Q: The target is a cupin type-2 domain-containing protein from Desulfitibacter, and the binder is a 77-residue minibinder.

Target sequence: MVKTVDIKNVEWRPHPNPKCVKTYLKPLLTPADDPNLRTALMKIEPGGIIPAHTHETLEFFYFLEGEGIMTKGKVEEKAVPGQGVNVPLGITHGLKNETLYDLVFLSCFAPGNK

Starting binder: SSNDIEVEVKENDDGNADLKIKVGKREFIIKNIPMDNKEDLKQLLSILGAMILLAQAQKKKKKKKKDDDDDDDDDFD

The two are predicted to dock like this:
């Protein structure tokens, strides 16, 4: 089976978590495609937030455009284009965009718990 | 055969990246990732490959244990 997703043809939709503010995503790979890997292009508009939270899956962010502040564990770090960040299992993480630009990144979510 | 993973990244004519992920007989192509730096493409490929391998390894461990709590989160983070 072959699936092709062209990001230019996928519409932005609001993040399904109501706690997220001014956050949108384009679903790319979904659980229906493969249970081991989910991917989405994500956008946080100026003033937007993905609140700090934890989960028991592997997650990787790869920042493409704009800048933001990422919480990873007990540390805040600047998120900049070209930066990749893995989030180990159970580590608290969140993102906020206090800039005037959209923060755009690739999110890869691996249910490492099979 | 479902454990075979191949990952390939190519720059396309628009200056964006096309990503191909092959998992066994299944193939996923994600076109037009906004990325215009070749070193960034190599880094992305390496990290995605590692994530896929880690997911496969954890799948083997859970299959052996079978007593698995459901703590999957459908929200993207």
């Amino acid at each position: 089976m072959v699936k092709t997703v062209d990001i230019k043809n996928v519409e932005w939709r609001p993040h399904p978590n109501p706690k997220c503010v001014k956050t949108y995503l384009k679903p790319l790979l979904t659980p229906a495609d493969d249970p081991n890997l989910r991917t989405a292009l994500m956008k946080i508009e100026p003033g937007g937030i993905i609140p700090a939270h934890t989960h028991e899956t592997l997650e990787f962010f790869y920042f493409l455009e704009g800048e933001g502040i990422m919480t990873k564990g007990k540390v805040e770090e600047k998120a900049v284009p070209g930066q990749g960040v893995n989030v180990p299992l159970g580590i608290t993480h969140g993102l906020k965009n206090e800039t005037l630009y959209d923060l755009v990144f690739l999110s890869c979510f691996a249910p490492g718990n099979k | 055969s479902s454990n075979d993973i191949e990952v390939e990244v190519k720059e396309n004519d628009d200056g964006n990246a096309d990503l191909k992920i092959k998992v066994g007989k299944r193939e996923f192509i994600i076109k037009n990732i906004p990325m215009d730096n070749k070193e960034d493409l190599k880094q992305l490929l390496s990290i995605l490959g590692a994530m896929i391998l880690l997911a496969q390894a954890q799948k083997k461990k859970k299959k052996k244990k079978k007593d698995d709590d459901d703590d999957d989160d459908d929200d993207f983070d």

How does the starting design sit?

A: Every structure and binding effect described here is predicted by computation, not measured. The binder's third strand pairs with the target's N-terminal strand through backbone hydrogen bonds from Glu27, Ile29 and Lys31. Its helix lies across target Leu58, Phe60, Tyr62 and Cys108. Salt bridges join binder Asp14 to target Lys8 and binder Arg26 to target Asp34.

Q: What does Leu48Met + Lys59Asn + Asp77Ala do to the binder?

A: This design is predicted to bind much more tightly and becomes the incumbent, the base for further substitutions. In the helix, Leu48 only grazes target Cys108, whereas the longer Met48 rests against both Cys108 and Leu37. Asn59 turns a faint contact with target Asn36 into a hydrogen bond. The previously unengaged C-terminal residue, now Ala77, meets target Ile50 and Phe61 and makes backbone hydrogen bonds to His53 and Glu59. The pose also shifts, and no single substitution can take the credit.

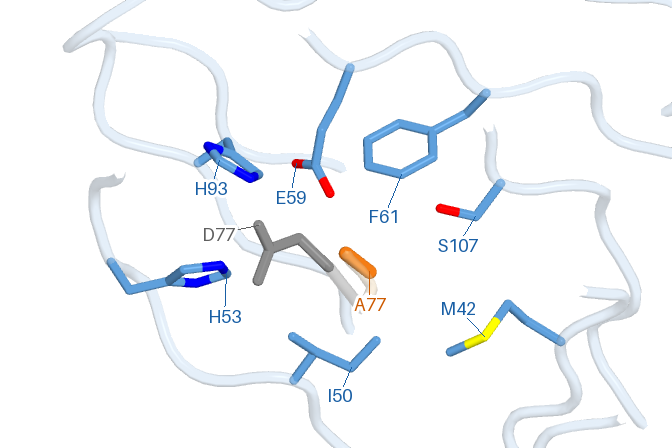
Asp77Ala is shown near target Ile50, His53, Glu59 and Phe61, with the old side chain gray, the new one orange and target residues blue. Dashes in these pictures mark polar contacts in a single prediction; only those that persist from model to model count as bonds in the text.

Q: What about Gln56Tyr + Asp75Thr?

A: Predicted binding is about the same, so the incumbent stays. Helix residue Tyr56 keeps glutamine's contact with target Asn36 and adds a hydrogen bond to Asp34, while Thr75 in the tail gives up salt bridges to target Arg38 and Lys114. Gain and loss may cancel.

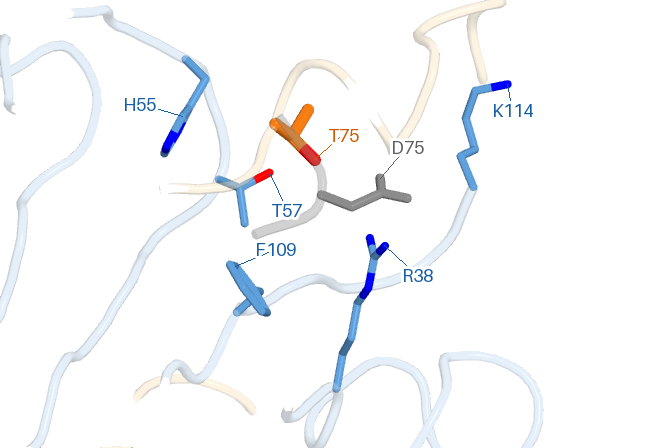
Asp75Thr is shown with target Arg38, His55, Phe109 and Lys114.

Q: And Pro34Asp + Ile52Val?

A: The calculation strongly disfavors it and finds no reliable pose. In the incumbent, loop residue Pro34 skims target Ile7, Leu64 and Glu65, and helix residue Ile52 leans on target Leu37. A negative charge near that glutamate or a shorter side chain at 52 could be responsible.

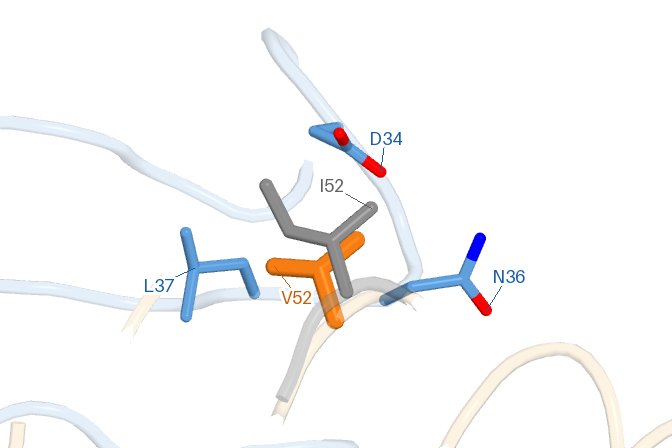
Ile52Val appears beside target Asp34, Asn36 and Leu37.

Q: How does Gln56Met + Asp74Lys fare?

A: It is predicted to bind much more weakly. Met56 keeps only a trace of glutamine's contact with target Asn36, and tail position 74 loses its light touch on target Lys114. That asparagine may prefer a neighbor with a polar group, as glutamine and tyrosine both have.

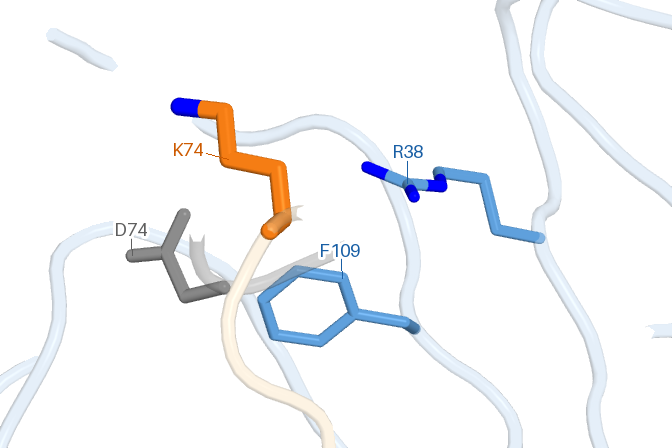
Asp74Lys is shown with target Arg38 and Phe109, the old binder overlaid on the new pose.

Q: What happens with Ile52Val + Gln56Met + Asp72Ile?

A: These are expected to hurt a great deal. Val52 hardly reaches target Leu37, Met56 leaves target Asn36, and Ile72, at a previously free tail position, merely brushes target Pro16. Both helix substitutions recur from disfavored designs, which suggests a loosened hold there without separating their effects.

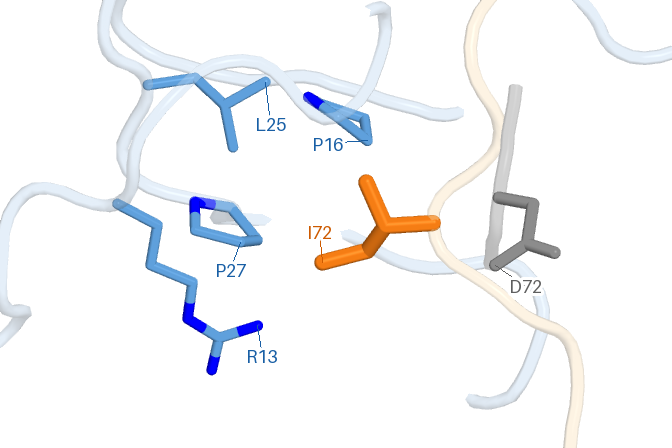
Asp72Ile is overlaid near target Arg13, Pro16, Leu25 and Pro27.

Q: What of Arg26Val + Glu27Pro + Asp74Glu?

A: This design is heavily disfavored by the calculation. Proline has no backbone NH, and strand position 27 loses its hydrogen bond to target Met1, as does binder Lys25. Val26 drops arginine's hydrogen bond to the backbone of target Asp33, while Glu74 trades one faint contact for another. Frayed strand pairing is a likely cause.

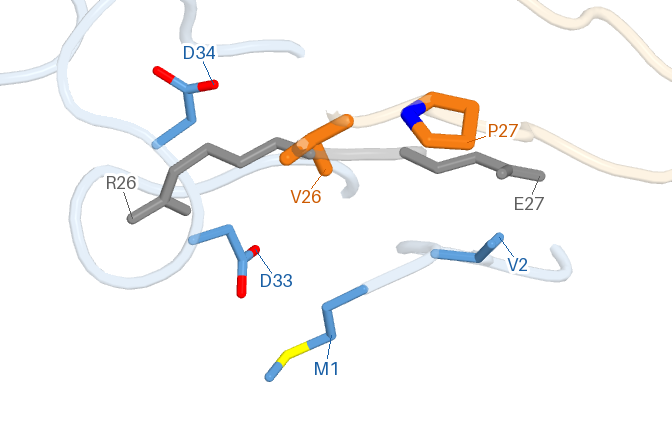
Glu27Pro and Arg26Val are shown with target Met1, Val2, Asp33 and Asp34.

Q: And Arg26Val + Asp71His?

A: Little change in binding is predicted, and the incumbent stands. Val26 again loses the bond to target Asp33 and only grazes Met1 and Asp34, while tail position 71 stays unengaged. Since valine is tolerated here, suspicion for the preceding result falls on Pro27, although Glu74 is not excluded.

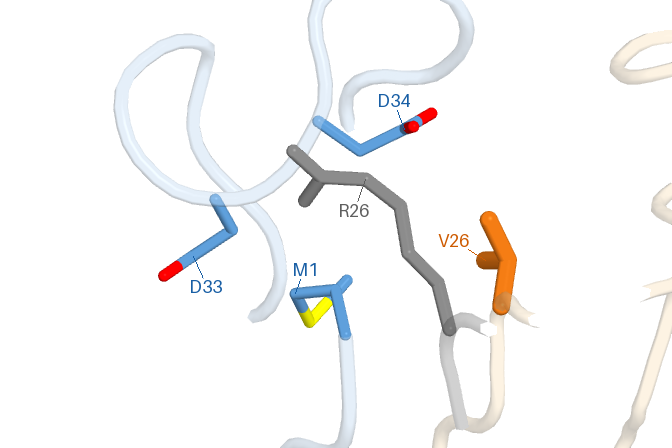
Arg26Val appears with target Met1, Asp33 and Asp34.

Q: What does Ile52Leu + Asp69Pro do?

A: It is expected to help and becomes the incumbent. Leu52 lies against target Leu37 as isoleucine does, and tail position 69 has no lasting contact either way. Elsewhere, binder Asp36 gains contact with target Tyr62, and the tail with target Ser107 and Lys114. Leucine generally suits helices better than isoleucine, but the contacts at the substituted positions do not explain the gain.

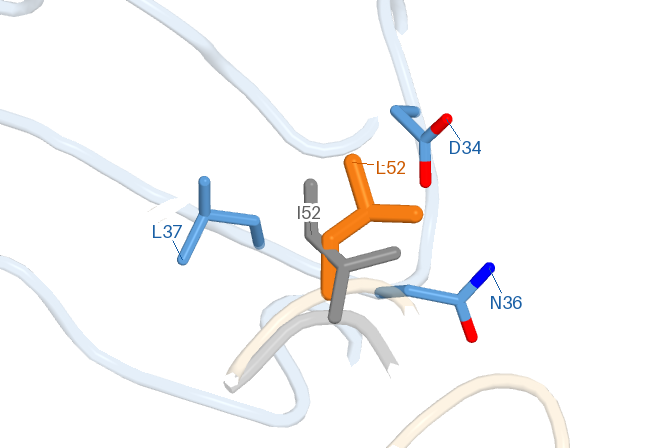
Ile52Leu is shown beside target Asp34, Asn36 and Leu37.

Q: How about Asp14Met + Leu44Gln + Asp74Ser?

A: This one is predicted to bind far more weakly. Loop residue Met14 still touches target Lys8 but cannot form the salt bridge. In the helix, Leu44 contacts target Phe60 and Tyr62, whereas Gln44 loses Phe60 and hydrogen-bonds to the backbone of target Gly84. Ser74 keeps the same faint contacts. The lost charge pair and lost nonpolar packing are both plausible causes.

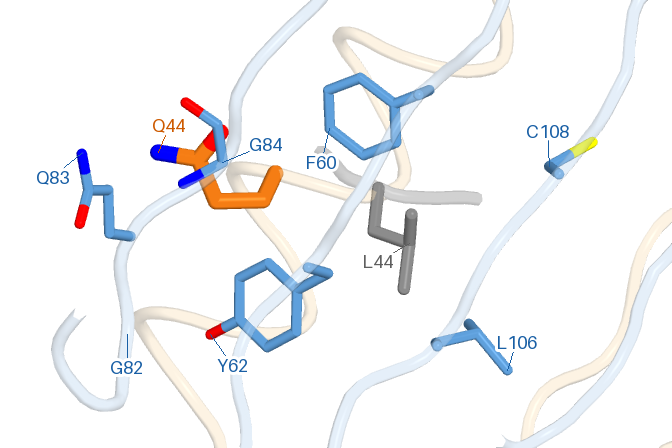
Leu44Gln is shown among target Phe60, Tyr62 and Gly84.

Q: And Lys25Phe + Asp72Trp?

A: The calculation is roughly indifferent, so neither is kept. Loop position 25 binds target Met1 through its backbone, which phenylalanine preserves. Trp72 exchanges a hydrogen bond to target Lys114 for contact with Pro27 and Arg38, apparently an even trade.

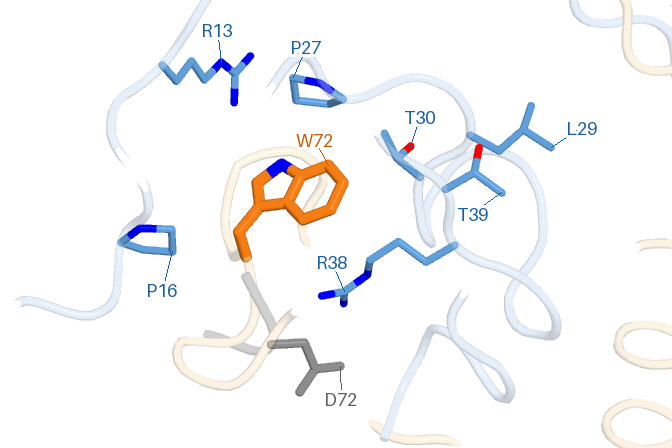
Asp72Trp is overlaid near target Pro27 and Arg38.

Q: What comes of Leu44Trp + Lys64Gly?

A: The pair is expected to hurt badly. Trp44 retains target Phe60 and Tyr62 and adds Gly84, but binder Lys25, Ile30 and Ile33 lose contacts with target Met1, Val5 and Leu106, respectively. The bulky ring may displace the binder. Position 64 stays off the target, though glycine could destabilize the helix.

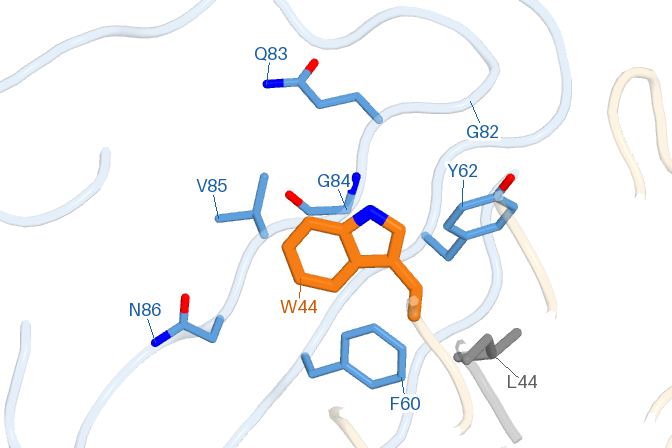
Leu44Trp appears with target Phe60, Tyr62 and Gly84.

Q: What about Glu27Met + Ile29Asn + Ala77Asn?

A: Predicted binding hardly moves, and the incumbent remains. Both strand positions keep their backbone hydrogen bonds, and Asn29 adds a bond to target Thr4, so pairing seems to matter more than these side chains. Asn77 abandons alanine's contacts for the backbone of target Lys114, suggesting that the tail's placement is negotiable.

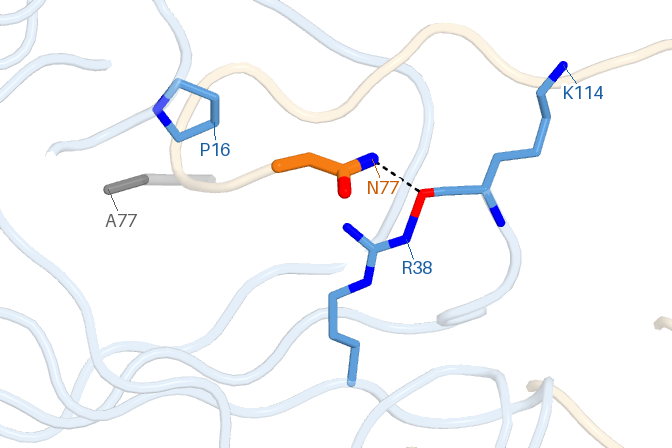
Ala77Asn is overlaid near target Pro16, Arg38 and Lys114.

Q: And Ile29Val + Leu44Trp + Asp72Val?

A: The design is predicted to bind much more weakly. Val29 preserves the strand contacts, but Trp44 leaves target Phe60 to sit against Tyr62 and Leu106, and Val72 lets go of target Lys114. A second poor result with Trp44 strengthens the inference that it is too large, without isolating it.

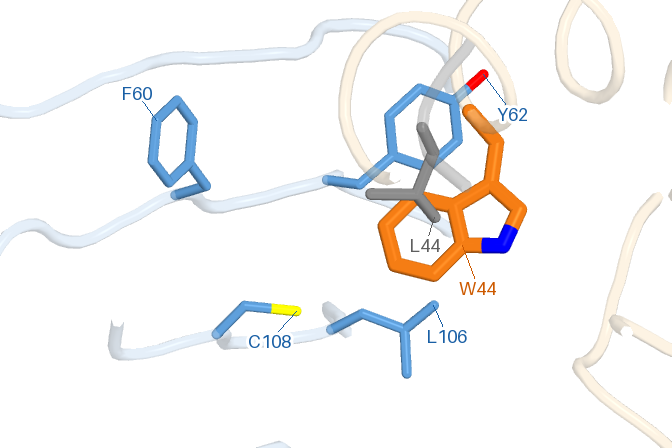
Leu44Trp is shown with target Phe60, Tyr62, Leu106 and Cys108.

Q: How does Ile30Glu + Ala55Leu + Asp74Glu fare?

A: It is strongly disfavored by the calculation, with no trustworthy pose to inspect. In the incumbent, strand residue Ile30 nestles against target Val5 and Leu28, where burying a charge would probably be costly. Helix residue Ala55 sits against target Asn36 and Pro111, where leucine may not fit. Asp74 has only glancing contacts to lose.

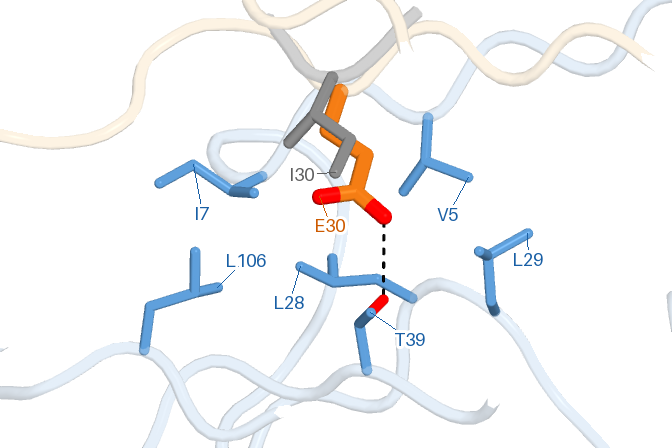
Ile30Glu appears among target Val5, Ile7, Leu28 and Leu29.

Q: What does Asp36Leu + Ala55Gly do?

A: It is predicted to bind more tightly and becomes the incumbent. Loop residue Asp36 hydrogen-bonds to target Tyr62, while Leu36 instead settles on nonpolar target Leu64 and Pro81. Gly55 loosens alanine's contact with target Asn36 and Pro111, yet binder Leu54, Gln58 and Asn59 gain contacts with target Leu58, Pro111 and Pro35, respectively. Added hydrophobic burial, a closer helix, or both may account for it.

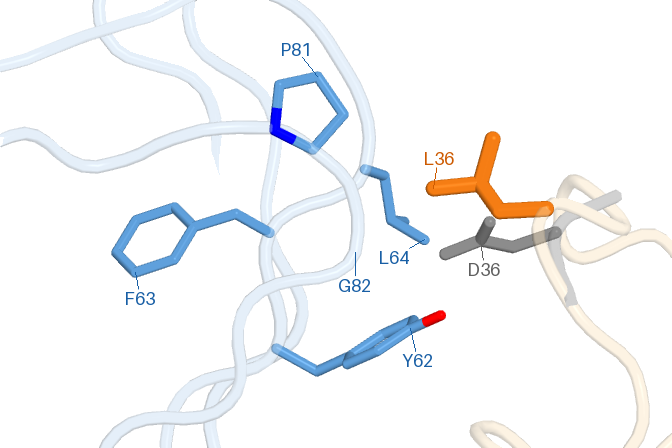
Asp36Leu is shown beside target Tyr62, Leu64 and Pro81.

Q: What of Asp70Lys + Asp74Lys?

A: They are expected to make little difference and are not kept. Neither tail aspartate holds the target in the incumbent. Lys70 stays free, and Lys74 bonds to target Asn17 through its own backbone, which needs no particular charge. This tolerance also points toward Gln56Met in the earlier pairing with Asp74Lys, though the background differs.

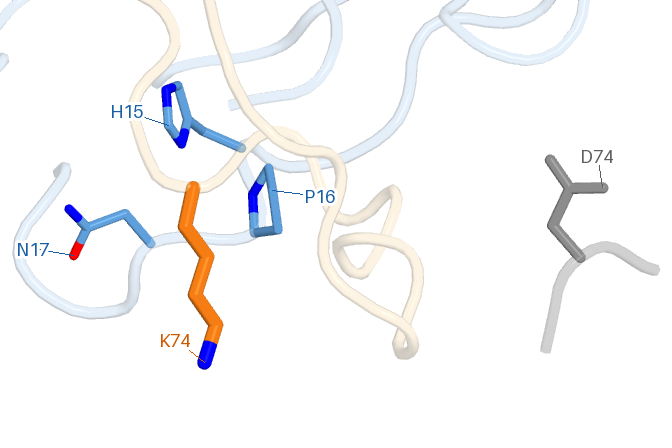
Asp74Lys is overlaid near target His15, Pro16 and Asn17.

Q: And Asp70Lys + Phe76Tyr?

A: The calculation puts it about level with the incumbent, which stays. Position 70 remains free. Unlike Phe76, Tyr76 makes a backbone hydrogen bond to target His15 and lies among Pro16, Leu25, Arg38, Ala40 and Met42. These contacts bring no clear predicted benefit, perhaps because the tail is mobile.

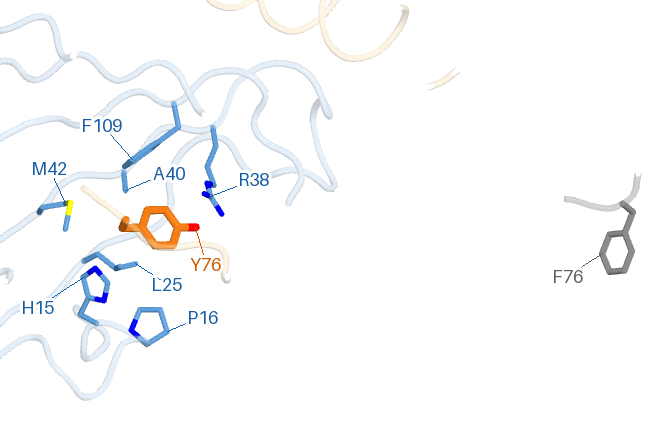
Phe76Tyr is overlaid among target His15, Pro16, Leu25, Arg38, Ala40 and Met42.

Q: Which design comes out best overall?

A: The one carrying Asp36Leu + Leu48Met + Ile52Leu + Ala55Gly + Lys59Asn + Asp69Pro + Asp77Ala. It is predicted to bind much more tightly than the start, with a confidently modelled interface.

Final binder: SSNDIEVEVKENDDGNADLKIKVGKREFIIKNIPMLNKEDLKQLLSIMGAMLLLGQAQNKKKKKKKDDPDDDDDDFA

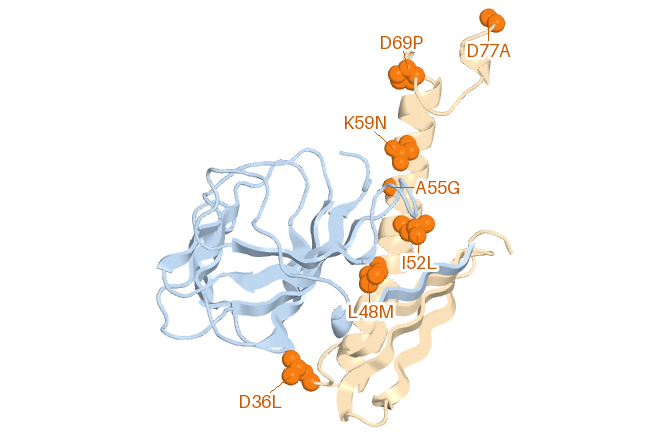
The final complex is shown with the target pale blue, the binder pale orange and side chains that differ from the start as orange spheres.

Q: What does this target want from a binder?

A: The predictions favor a paired strand beside a largely nonpolar helix face. Binder positions 25, 27, 29 and 31 supply backbone hydrogen bonds to the target's N-terminal segment, and the first three tolerate some side-chain variety. Hydrophobic Ile30 and Ile33 and the salt bridge from Asp14 accompany that pairing.

On the helix, the favored pattern is a medium-sized nonpolar residue at 44 against target Phe60 and Tyr62, methionines at 48 and 51 around target Cys108, and leucine at 52 against target Leu37. Position 55 is small, and 56 and 59 offer polar groups to target Asn36. A loop leucine at 36 covers target Leu64 and Pro81.

The predictions disfavor designs with proline at 27, a charge at 30 or 34, glutamine or tryptophan at 44, valine at 52, leucine at 55, or methionine at 14 or 56, though each is an inference from combined substitutions. Tail contacts come and go, so the predictions favor relying on the strand and helix.